Substitutions in a minibinder designed against a DUF4878 domain-containing protein from Puia

Target sequence: MIKKFLLPATLLLLAACNNSQSFKKAEDAQDAGREFIRASLDGNYEKASFYLYPDSTNKMMFAKWKKDYDNMNPNEKQKYKDADILVFDSHPVNDSVASFTYANSYKKDTTTIRIMRVNGDWLVDLKEILNNRH

Starting binder sequence: QNYFEGLNFNEEQQKILREIRERRRRLYAEAGGGDPEAIEENYERMIQMFLEYVEEEQEEEQQ

In silico complex, binder last:
């Protein structure tokens, strides 16, 4: 019975301390891109939003992506969860902006996003996605 | 354009529209102005996405 206290006490401590969504800040632009894309593929939109540049337009675009994901059947969602991230290019544009070109191994559509440094944080800007349609 | 003056946008929607217009101005100002055709195409796509978003929100509010 006493050994069971270590597990419950540890669990209680974690529950008492873990009352918020604690995600790691990205270490650099590539890390921000990978974390955002992985979270989105997994359907973890709370985590994905942590890496999103939070202007109103990005929030609008993100809400549409979440709605599309939420409407997928479970088999389709699982294919995105199982997909790998294929990085084709990642380079700085300037000190505050990087370009990140990738595809997921399920759809294989090549997409370029921007990663922006704001107050020391690297965050994803979705607005460039619309530039390369067609 | 001018057809937006007859539409009622809430505060968040007005902020999105301002951001889209500000982005368009920034793209023209960057590095010698960029490619006007690409800038206008991006702007038109952003506006279409915005109008769809507004329409979807209005439908949800009617429920």
């Amino acid at each position: 019975m006493i050994k069971k206290f270590l597990l419950p006490a540890t669990l209680l401590l974690l529950a008492a301390c873990n009352n918020s969504q604690s995600f790691k800040k990205a270490e650099d632009a590539q890390d921000a891109g990978r974390e955002f894309i992985r979270a989105s593929l997994d359907g973890n939109y709370e985590k994905a939003s942590f890496y999103l540049y939070p202007d109103s337009t990005n929030k609008m675009m993100f809400a549409k992506w979440k709605k599309d994901y939420d409407n997928m059947n479970p088999n389709e969602k699982q294919k995105y969860k199982d997909a790998d991230i294929l990085v084709f290019d990642s380079h700085p544009v300037n000190d505050s902006v990087a370009s990140f070109t990738y595809a997921n191994s399920y759809k294989k559509d090549t997409t370029t996003i921007r990663i922006m440094r704001v107050n020391g944080d690297w965050l994803v800007d979705l607005k460039e996605i619309l530039n390369n349609r067609h | 354009q001018n057809y937006f003056e007859g539409l009622n946008f809430n505060e968040e929607q007005q902020k999105i529209l301002r951001e889209i217009r500000e982005r368009r101005r920034r793209l023209y100002a960057e590095a010698g102005g960029g490619d006007p055709e690409a800038i206008e195409e991006n702007y038109e796509r952003m506006i279409q996405m915005f109008l769809e978003y507004v329409e979807e929100e209005q439908e949800e509010e009617q429920q």

The site on this Puia protein comprises a helical stretch (Ser56, Thr57, Met60, Met61, Lys64) preceded by Asp55, strand residues including Arg114, and a loop running through Lys127, Glu128, Ile129 and Leu130. The 63-residue binder meets it with two helices. All structures and binding outcomes here are computed, with no affinity measurements behind them. Each round makes substitutions in the parent sequence, the best binder so far.

Round 1 introduces p.Arg23His and p.Arg45Tyr. With both in place, the binder is predicted to bind better, and it becomes the parent sequence. In the first helix, binder His23 still rests against target Lys127 but lacks the arginine's salt bridge to target Glu128. In the second, binder Tyr45 lies against target Leu130, replacing a hydrogen bond to that residue's backbone and a contact with target Arg133. Elsewhere, binder Glu30 gains a salt bridge to target Arg114, and binder Asn42 a hydrogen bond to the backbone of target Lys127. An aromatic ring plausibly suits the leucine, but neither substitution can be credited alone.

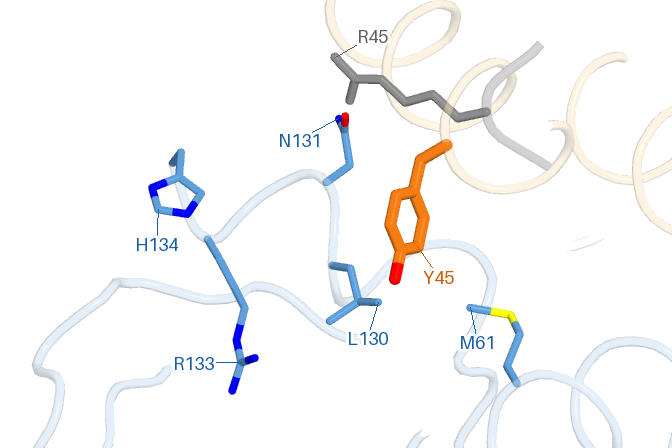
Binder p.Arg45Tyr near target Leu130 and Arg133, with the old side chain gray, the new one orange and target residues blue. These views use one predicted model apiece and draw its polar contacts as dashes; only those that persist from model to model count as bonds in the text.

Round 2 makes p.Glu19Asn in the first helix. Against the parent sequence, predicted binding is far weaker. Despite the like charge of nearby target Asp55, binder Glu19 fits against Asp55 and Ser56 and hydrogen-bonds to the target's Ser56 and Thr57 backbone and to Thr57 itself. Asparagine keeps only the last bond, probably because it is too short to reach the backbone.

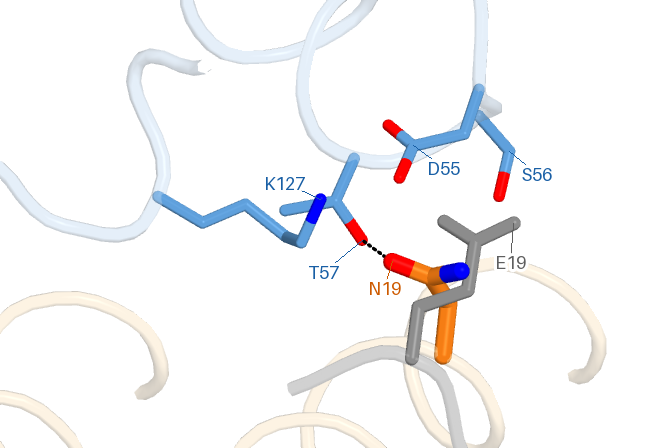
Binder p.Glu19Asn beside target Asp55, Ser56 and Thr57.

Round 3 tests p.Glu30Lys in the binder's loop. The prediction is that binding goes down. The salt bridge to target Arg114 becomes a meeting of like charges, while the lysine pairs with target Glu128 instead. Binder Glu12 also loses its hydrogen bond to target Ser56. For lysine, the exchange of partners appears unfavorable.

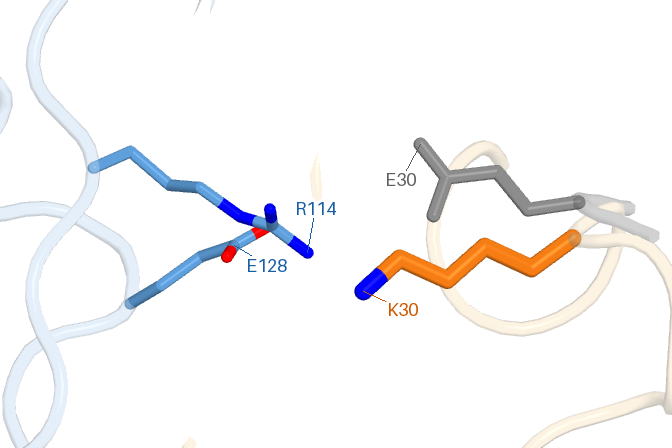
Binder p.Glu30Lys near target Arg114 and Glu128, with the old binder laid onto the new pose.

Round 4 combines p.Leu27Phe and p.Glu30Gln, which are predicted to weaken binding. Binder Phe27, like the leucine, only grazes target Arg114 and Glu128, and neutral Gln30 cannot keep the salt bridge to Arg114. The binder shifts, and its Tyr45 leaves target Leu130. Either the added bulk or the lost charge could be responsible.

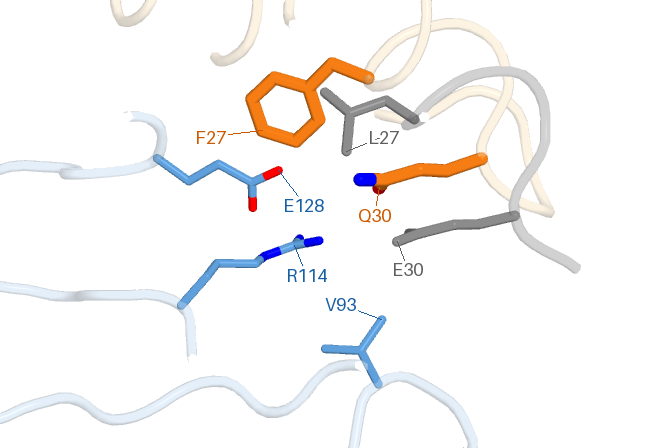
Binder p.Leu27Phe and p.Glu30Gln near target Arg114 and Glu128.

Round 5 places p.Glu41Ala and p.Asn42Glu in the second helix. With these, the binder is expected to bind worse. Binder residue 41 goes from no steady contact to brushing target Arg133. Binder Glu42 touches target Leu130 but loses the bond to the Lys127 backbone and sits near the like charge of Glu128. Binder Tyr45 and Glu12 also lose their contacts. Repulsion is a plausible cause, though the pair is not separated.

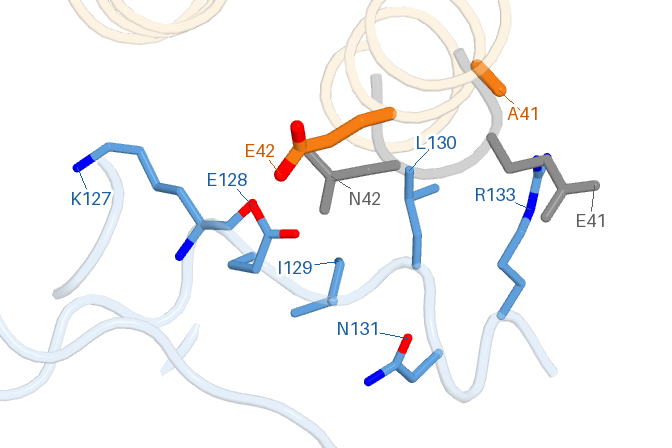
Binder p.Glu41Ala and p.Asn42Glu beside target Lys127, Glu128, Leu130 and Arg133.

Round 6 makes p.Glu41Gly. Variant and parent sequence are predicted to bind about equally, and the parent stays. Neither residue makes steady contact with the target, which probably explains the tolerance. Salt bridges appear from binder Arg26 to target Glu128 and from binder Glu56 to target Lys64, without evident benefit.

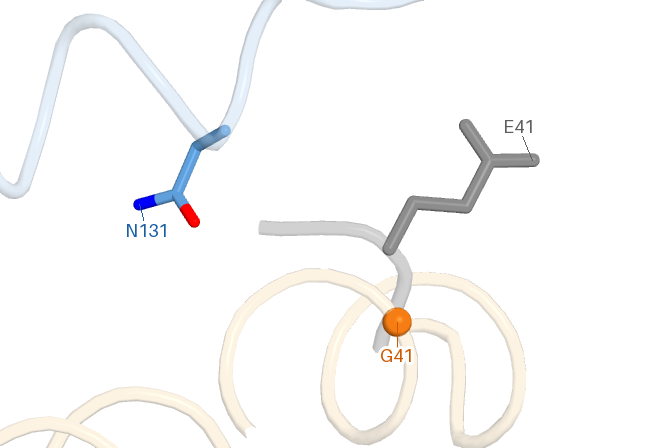
Binder p.Glu41Gly near target Asn131.

Round 7 pairs p.Glu12Thr with p.Glu19Lys. Here predicted binding falls steeply. The variant cannot be placed reliably on the target, so its contacts are unknown. In the parent sequence, both glutamates hydrogen-bond to target Ser56, and Glu19 also to Thr57. Lysine cannot accept hydrogen bonds from backbone amides, a likely problem given round 2, although Thr12 may contribute.

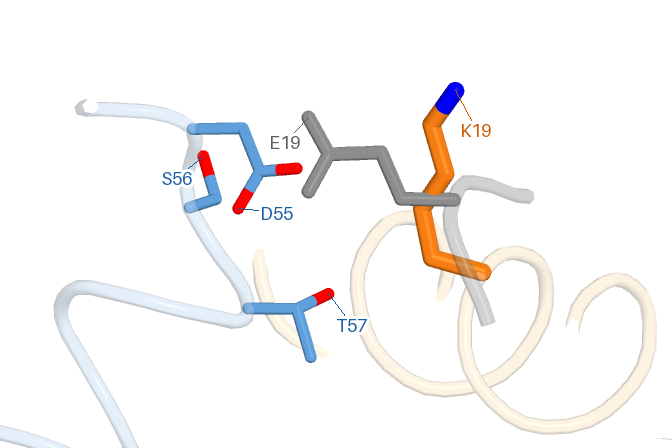
Binder p.Glu19Lys beside target Asp55, Ser56 and Thr57.

Round 8 introduces p.Tyr45Pro and p.Met46Glu, which are predicted to reduce binding. The partners are unchanged: binder residue 45 meets target Leu130, and residue 46 meets target Lys127. Contacts therefore do not explain the result. Proline may strain the second helix, and glutamate brings charge to a formerly nonpolar position.

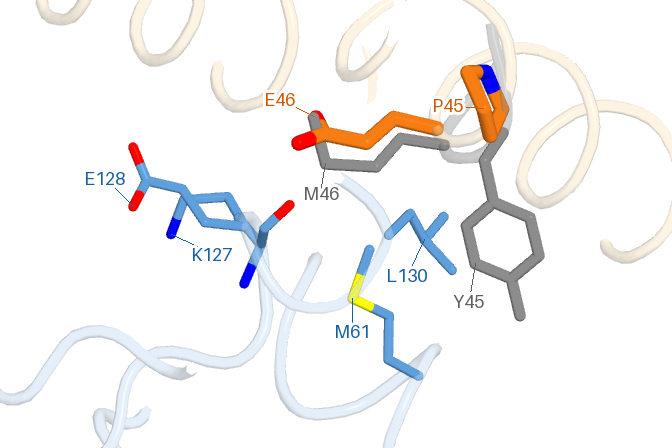
Binder p.Tyr45Pro and p.Met46Glu near target Met61, Lys127 and Leu130.

Round 9 tests p.Ile16Tyr with p.Asn42Tyr. With both present, the binder is expected to bind far worse. No dependable model of the complex emerges. In the parent sequence, binder Ile16 nestles against target Ser56, Thr57 and Met60, and binder Asn42 bonds to the target's Lys127 backbone. A large ring could crowd either position.

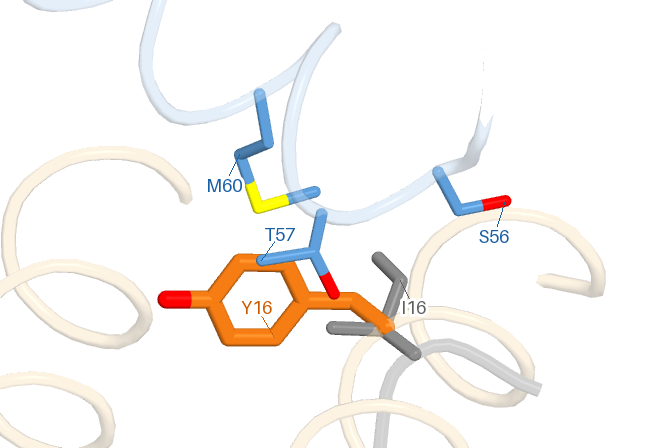
Binder p.Ile16Tyr beside target Ser56, Thr57 and Met60.

Round 10 makes p.Glu19Asp and p.Glu41Gln. Relative to the parent sequence, the variant has weaker predicted binding. Binder Gln41 stays clear of the target. Binder Asp19 retains the charge but, like asparagine, keeps only the hydrogen bond to target Thr57. Binder Lys15 also leaves target Ser56, and binder Ile16 loses a backbone hydrogen bond to Thr57. Both shorter replacements thus miss the target backbone, suggesting that glutamate's reach matters.

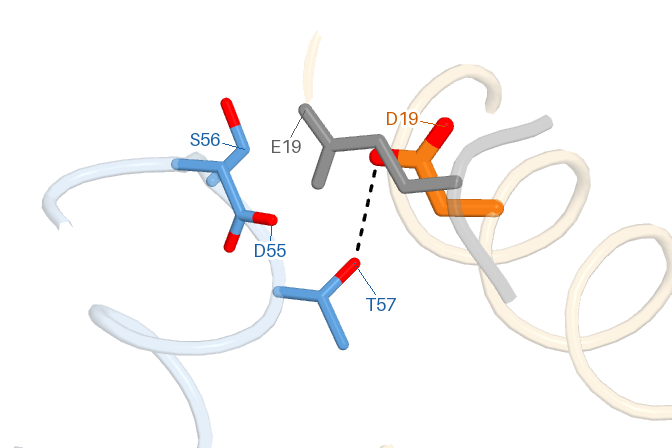
Binder p.Glu19Asp beside target Asp55, Ser56 and Thr57.

Round 11 makes p.Phe50Asp in the second helix. The computed result is a large drop in binding. Binder Phe50 only skims target Met60, yet the variant has no reliable placement on the target. That light contact hardly explains the loss; the charge may instead disturb a nonpolar region where the binder's helices meet each other and the target.

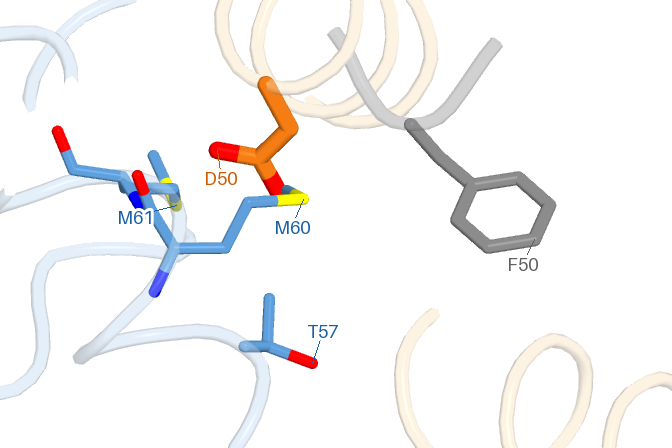
Binder p.Phe50Asp near target Thr57, Met60 and Met61, with the variant laid onto the earlier design's pose.

Round 12 combines p.Lys15Gln and p.Phe50Leu. They are predicted to strengthen binding, and both enter the parent sequence. Binder Gln15 touches target Ser56 more lightly than lysine did, Leu50 skims target Met60 as phenylalanine did, and binder Glu12 loses its bond to Ser56. These contacts do not account for the gain, which cannot be assigned to either substitution. Unlike aspartate, leucine keeps position 50 nonpolar.

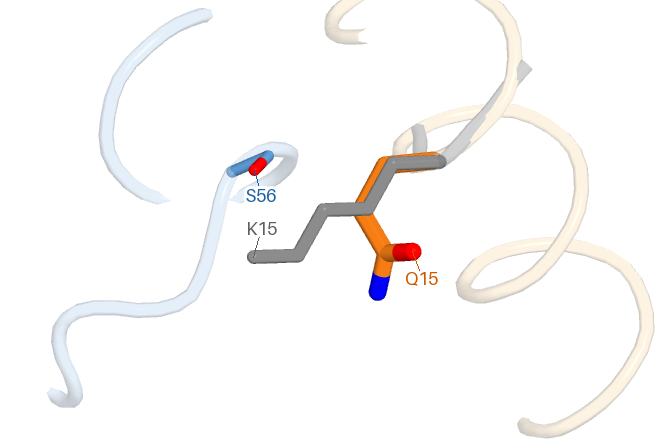
Binder p.Lys15Gln beside target Ser56.

Round 13 introduces p.Glu30Asp and p.Leu50Val. With this pair, the binder is modelled to bind worse. Binder Asp30 keeps the salt bridge to target Arg114, and Val50 sits more firmly against target Met60, so the contacts offer no explanation. Valine's lower preference for helices is one possibility.

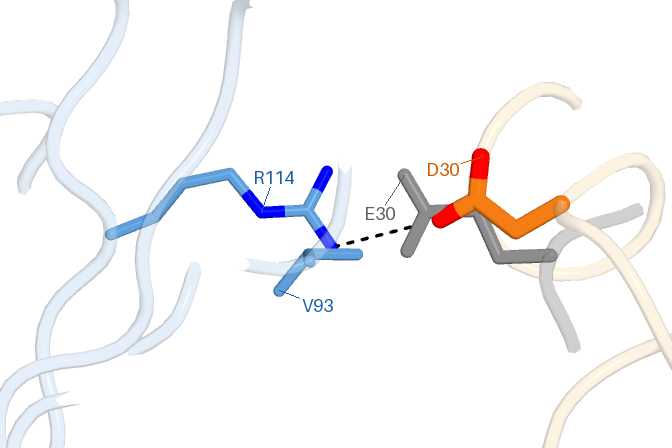
Binder p.Glu30Asp near target Val93 and Arg114.

Round 14 tests p.Glu30Arg. Predicted binding matches that of the parent sequence fairly closely, and the parent is kept. Like lysine in round 3, binder Arg30 faces the like charge of target Arg114 and forms a salt bridge with target Glu128. Here the exchange seems to break even. The contacts do not show why lysine fared worse, and the parent sequences differ.

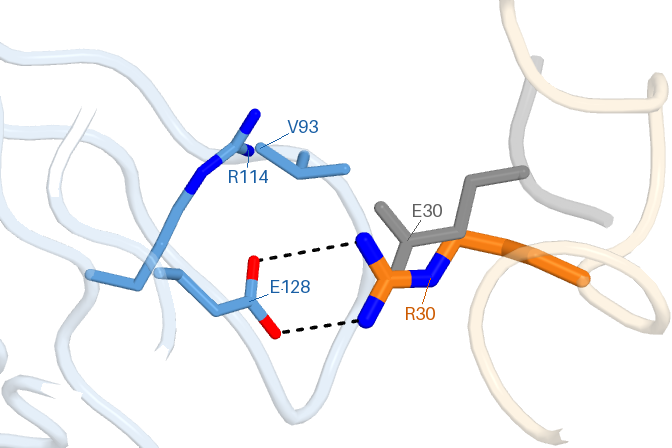
Binder p.Glu30Arg near target Arg114 and Glu128.

Round 15 makes p.Met46Leu in the second helix. Predicted binding goes up, and the substitution joins the parent sequence. Binder Leu46 keeps methionine's contact with target Lys127 and adds one with target Met61, while binder Tyr45 gains contact with target Ile129. The branched, nonpolar side chain plausibly fills the space between the target's helix and loop more snugly. As the only substitution, it can be credited with the gain.

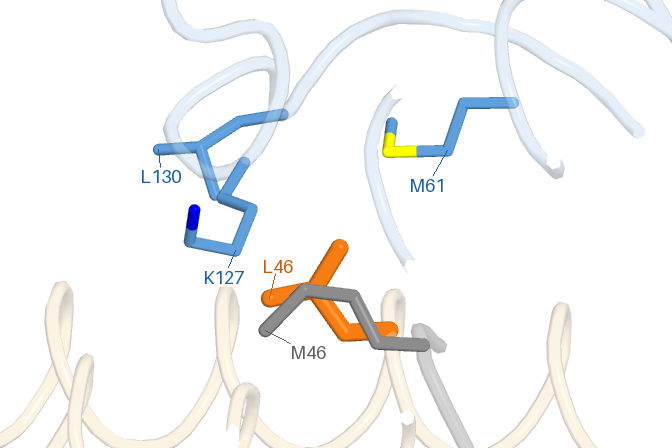
Binder p.Met46Leu near target Met61, Lys127 and Leu130.

Round 16 pairs p.Glu11Pro with p.Glu30Arg. They are predicted to leave binding about unchanged and are not kept. Binder residue 11 has no steady target contact in either form, and its place at the start of the first helix may accommodate proline. Binder Arg30 again trades target Arg114 for Glu128 as its salt-bridge partner.

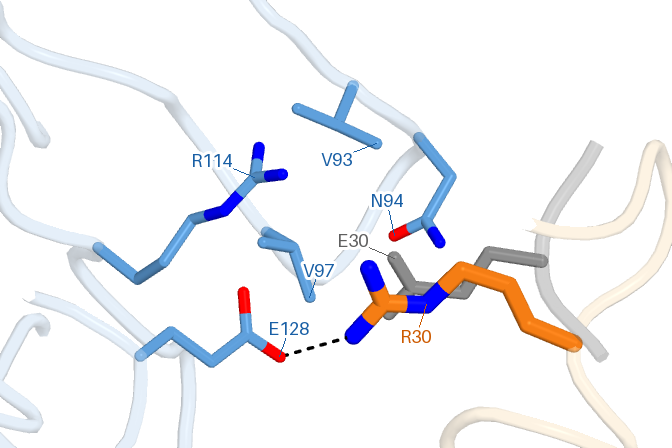
Binder p.Glu30Arg near target Val93, Arg114 and Glu128.

Round 17 applies p.Glu30Arg alone to the parent sequence containing Leu46. With it, the binder is expected to bind about as well, and Glu30 stays. The arginine pairs with target Glu128 while lying near Arg114. This suggests that Pro11 was not masking an effect in round 16.

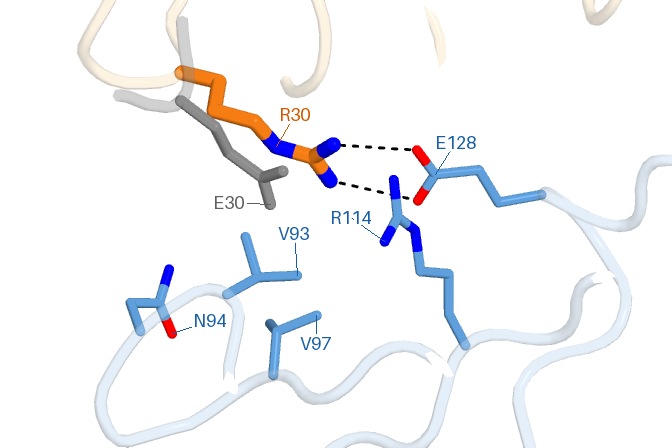
Binder p.Glu30Arg with target Val97, Arg114 and Glu128.

Round 18 makes p.Arg26Glu in the first helix. Variant and parent sequence have similar predicted binding, so Arg26 remains. Binder Arg26 lies near the positive charges of target Arg114 and Lys127. Glutamate removes that mismatch but only brushes Arg114 and forms no salt bridge, so the repulsion probably costs little.

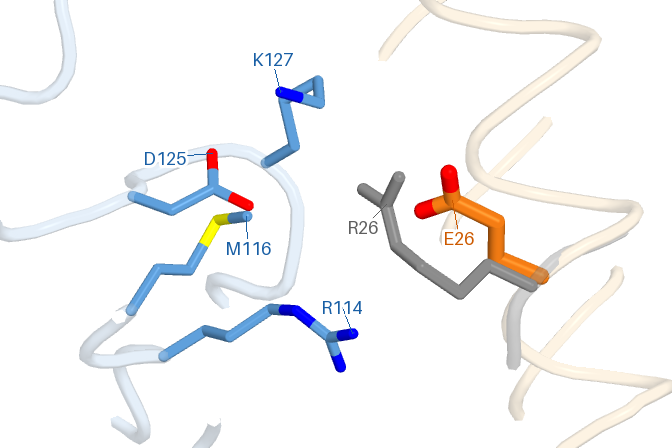
Binder p.Arg26Glu near target Arg114, Asp125 and Lys127.

Round 19 tests p.Phe9Leu in a binder loop. Predicted binding is essentially flat, and the substitution is not kept. Neither side chain steadily contacts the target, consistent with a position outside the interface.

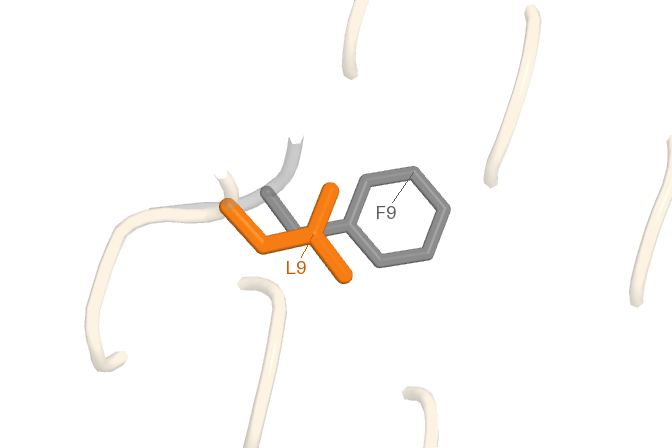
Binder p.Phe9Leu, with no target residue close enough to be drawn.

The best design is the one from round 15, carrying p.Lys15Gln, p.Arg23His, p.Arg45Tyr, p.Met46Leu and p.Phe50Leu. It is predicted to bind far better than the starting binder, and its interface is modelled with confidence.

Final binder sequence: QNYFEGLNFNEEQQQILREIREHRRRLYAEAGGGDPEAIEENYEYLIQMLLEYVEEEQEEEQQ

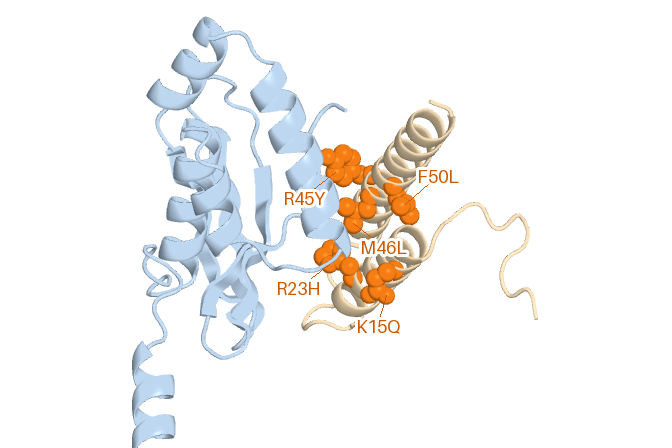
The final complex, with the target pale blue, the binder pale orange and side chains that differ from the start as orange spheres.

Against this target, the predictions favor a glutamate at binder position 19, long enough to hydrogen-bond to the backbone of target Ser56 and Thr57, with Ile16 beside it against Thr57 and Met60. They also favor a largely nonpolar face on the second helix. Binder Leu46 spans target Met61 and Lys127, Tyr45 meets target Ile129 and Asn132, Met49 meets target Met61, and Tyr53 meets target Met60, with leucine at position 50 alongside. Met49 and Tyr53 were never varied.

Around this face, binder His23 rests on target Lys127, Asn42 bonds to that residue's backbone, and Glu30 and Glu56 pair with target Arg114 and Lys64, respectively. Arginine serves about equally at binder position 30, and positions 9, 11, 26 and 41 appear tolerant.

The predictions disfavor shortening binder residue 19, lysine at 30 and aspartate at 50. On the less certain evidence of paired substitutions, they also argue against lysine at 19, bulky rings at 16 or 42, proline at 45, and acidic side chains at 42 or 46.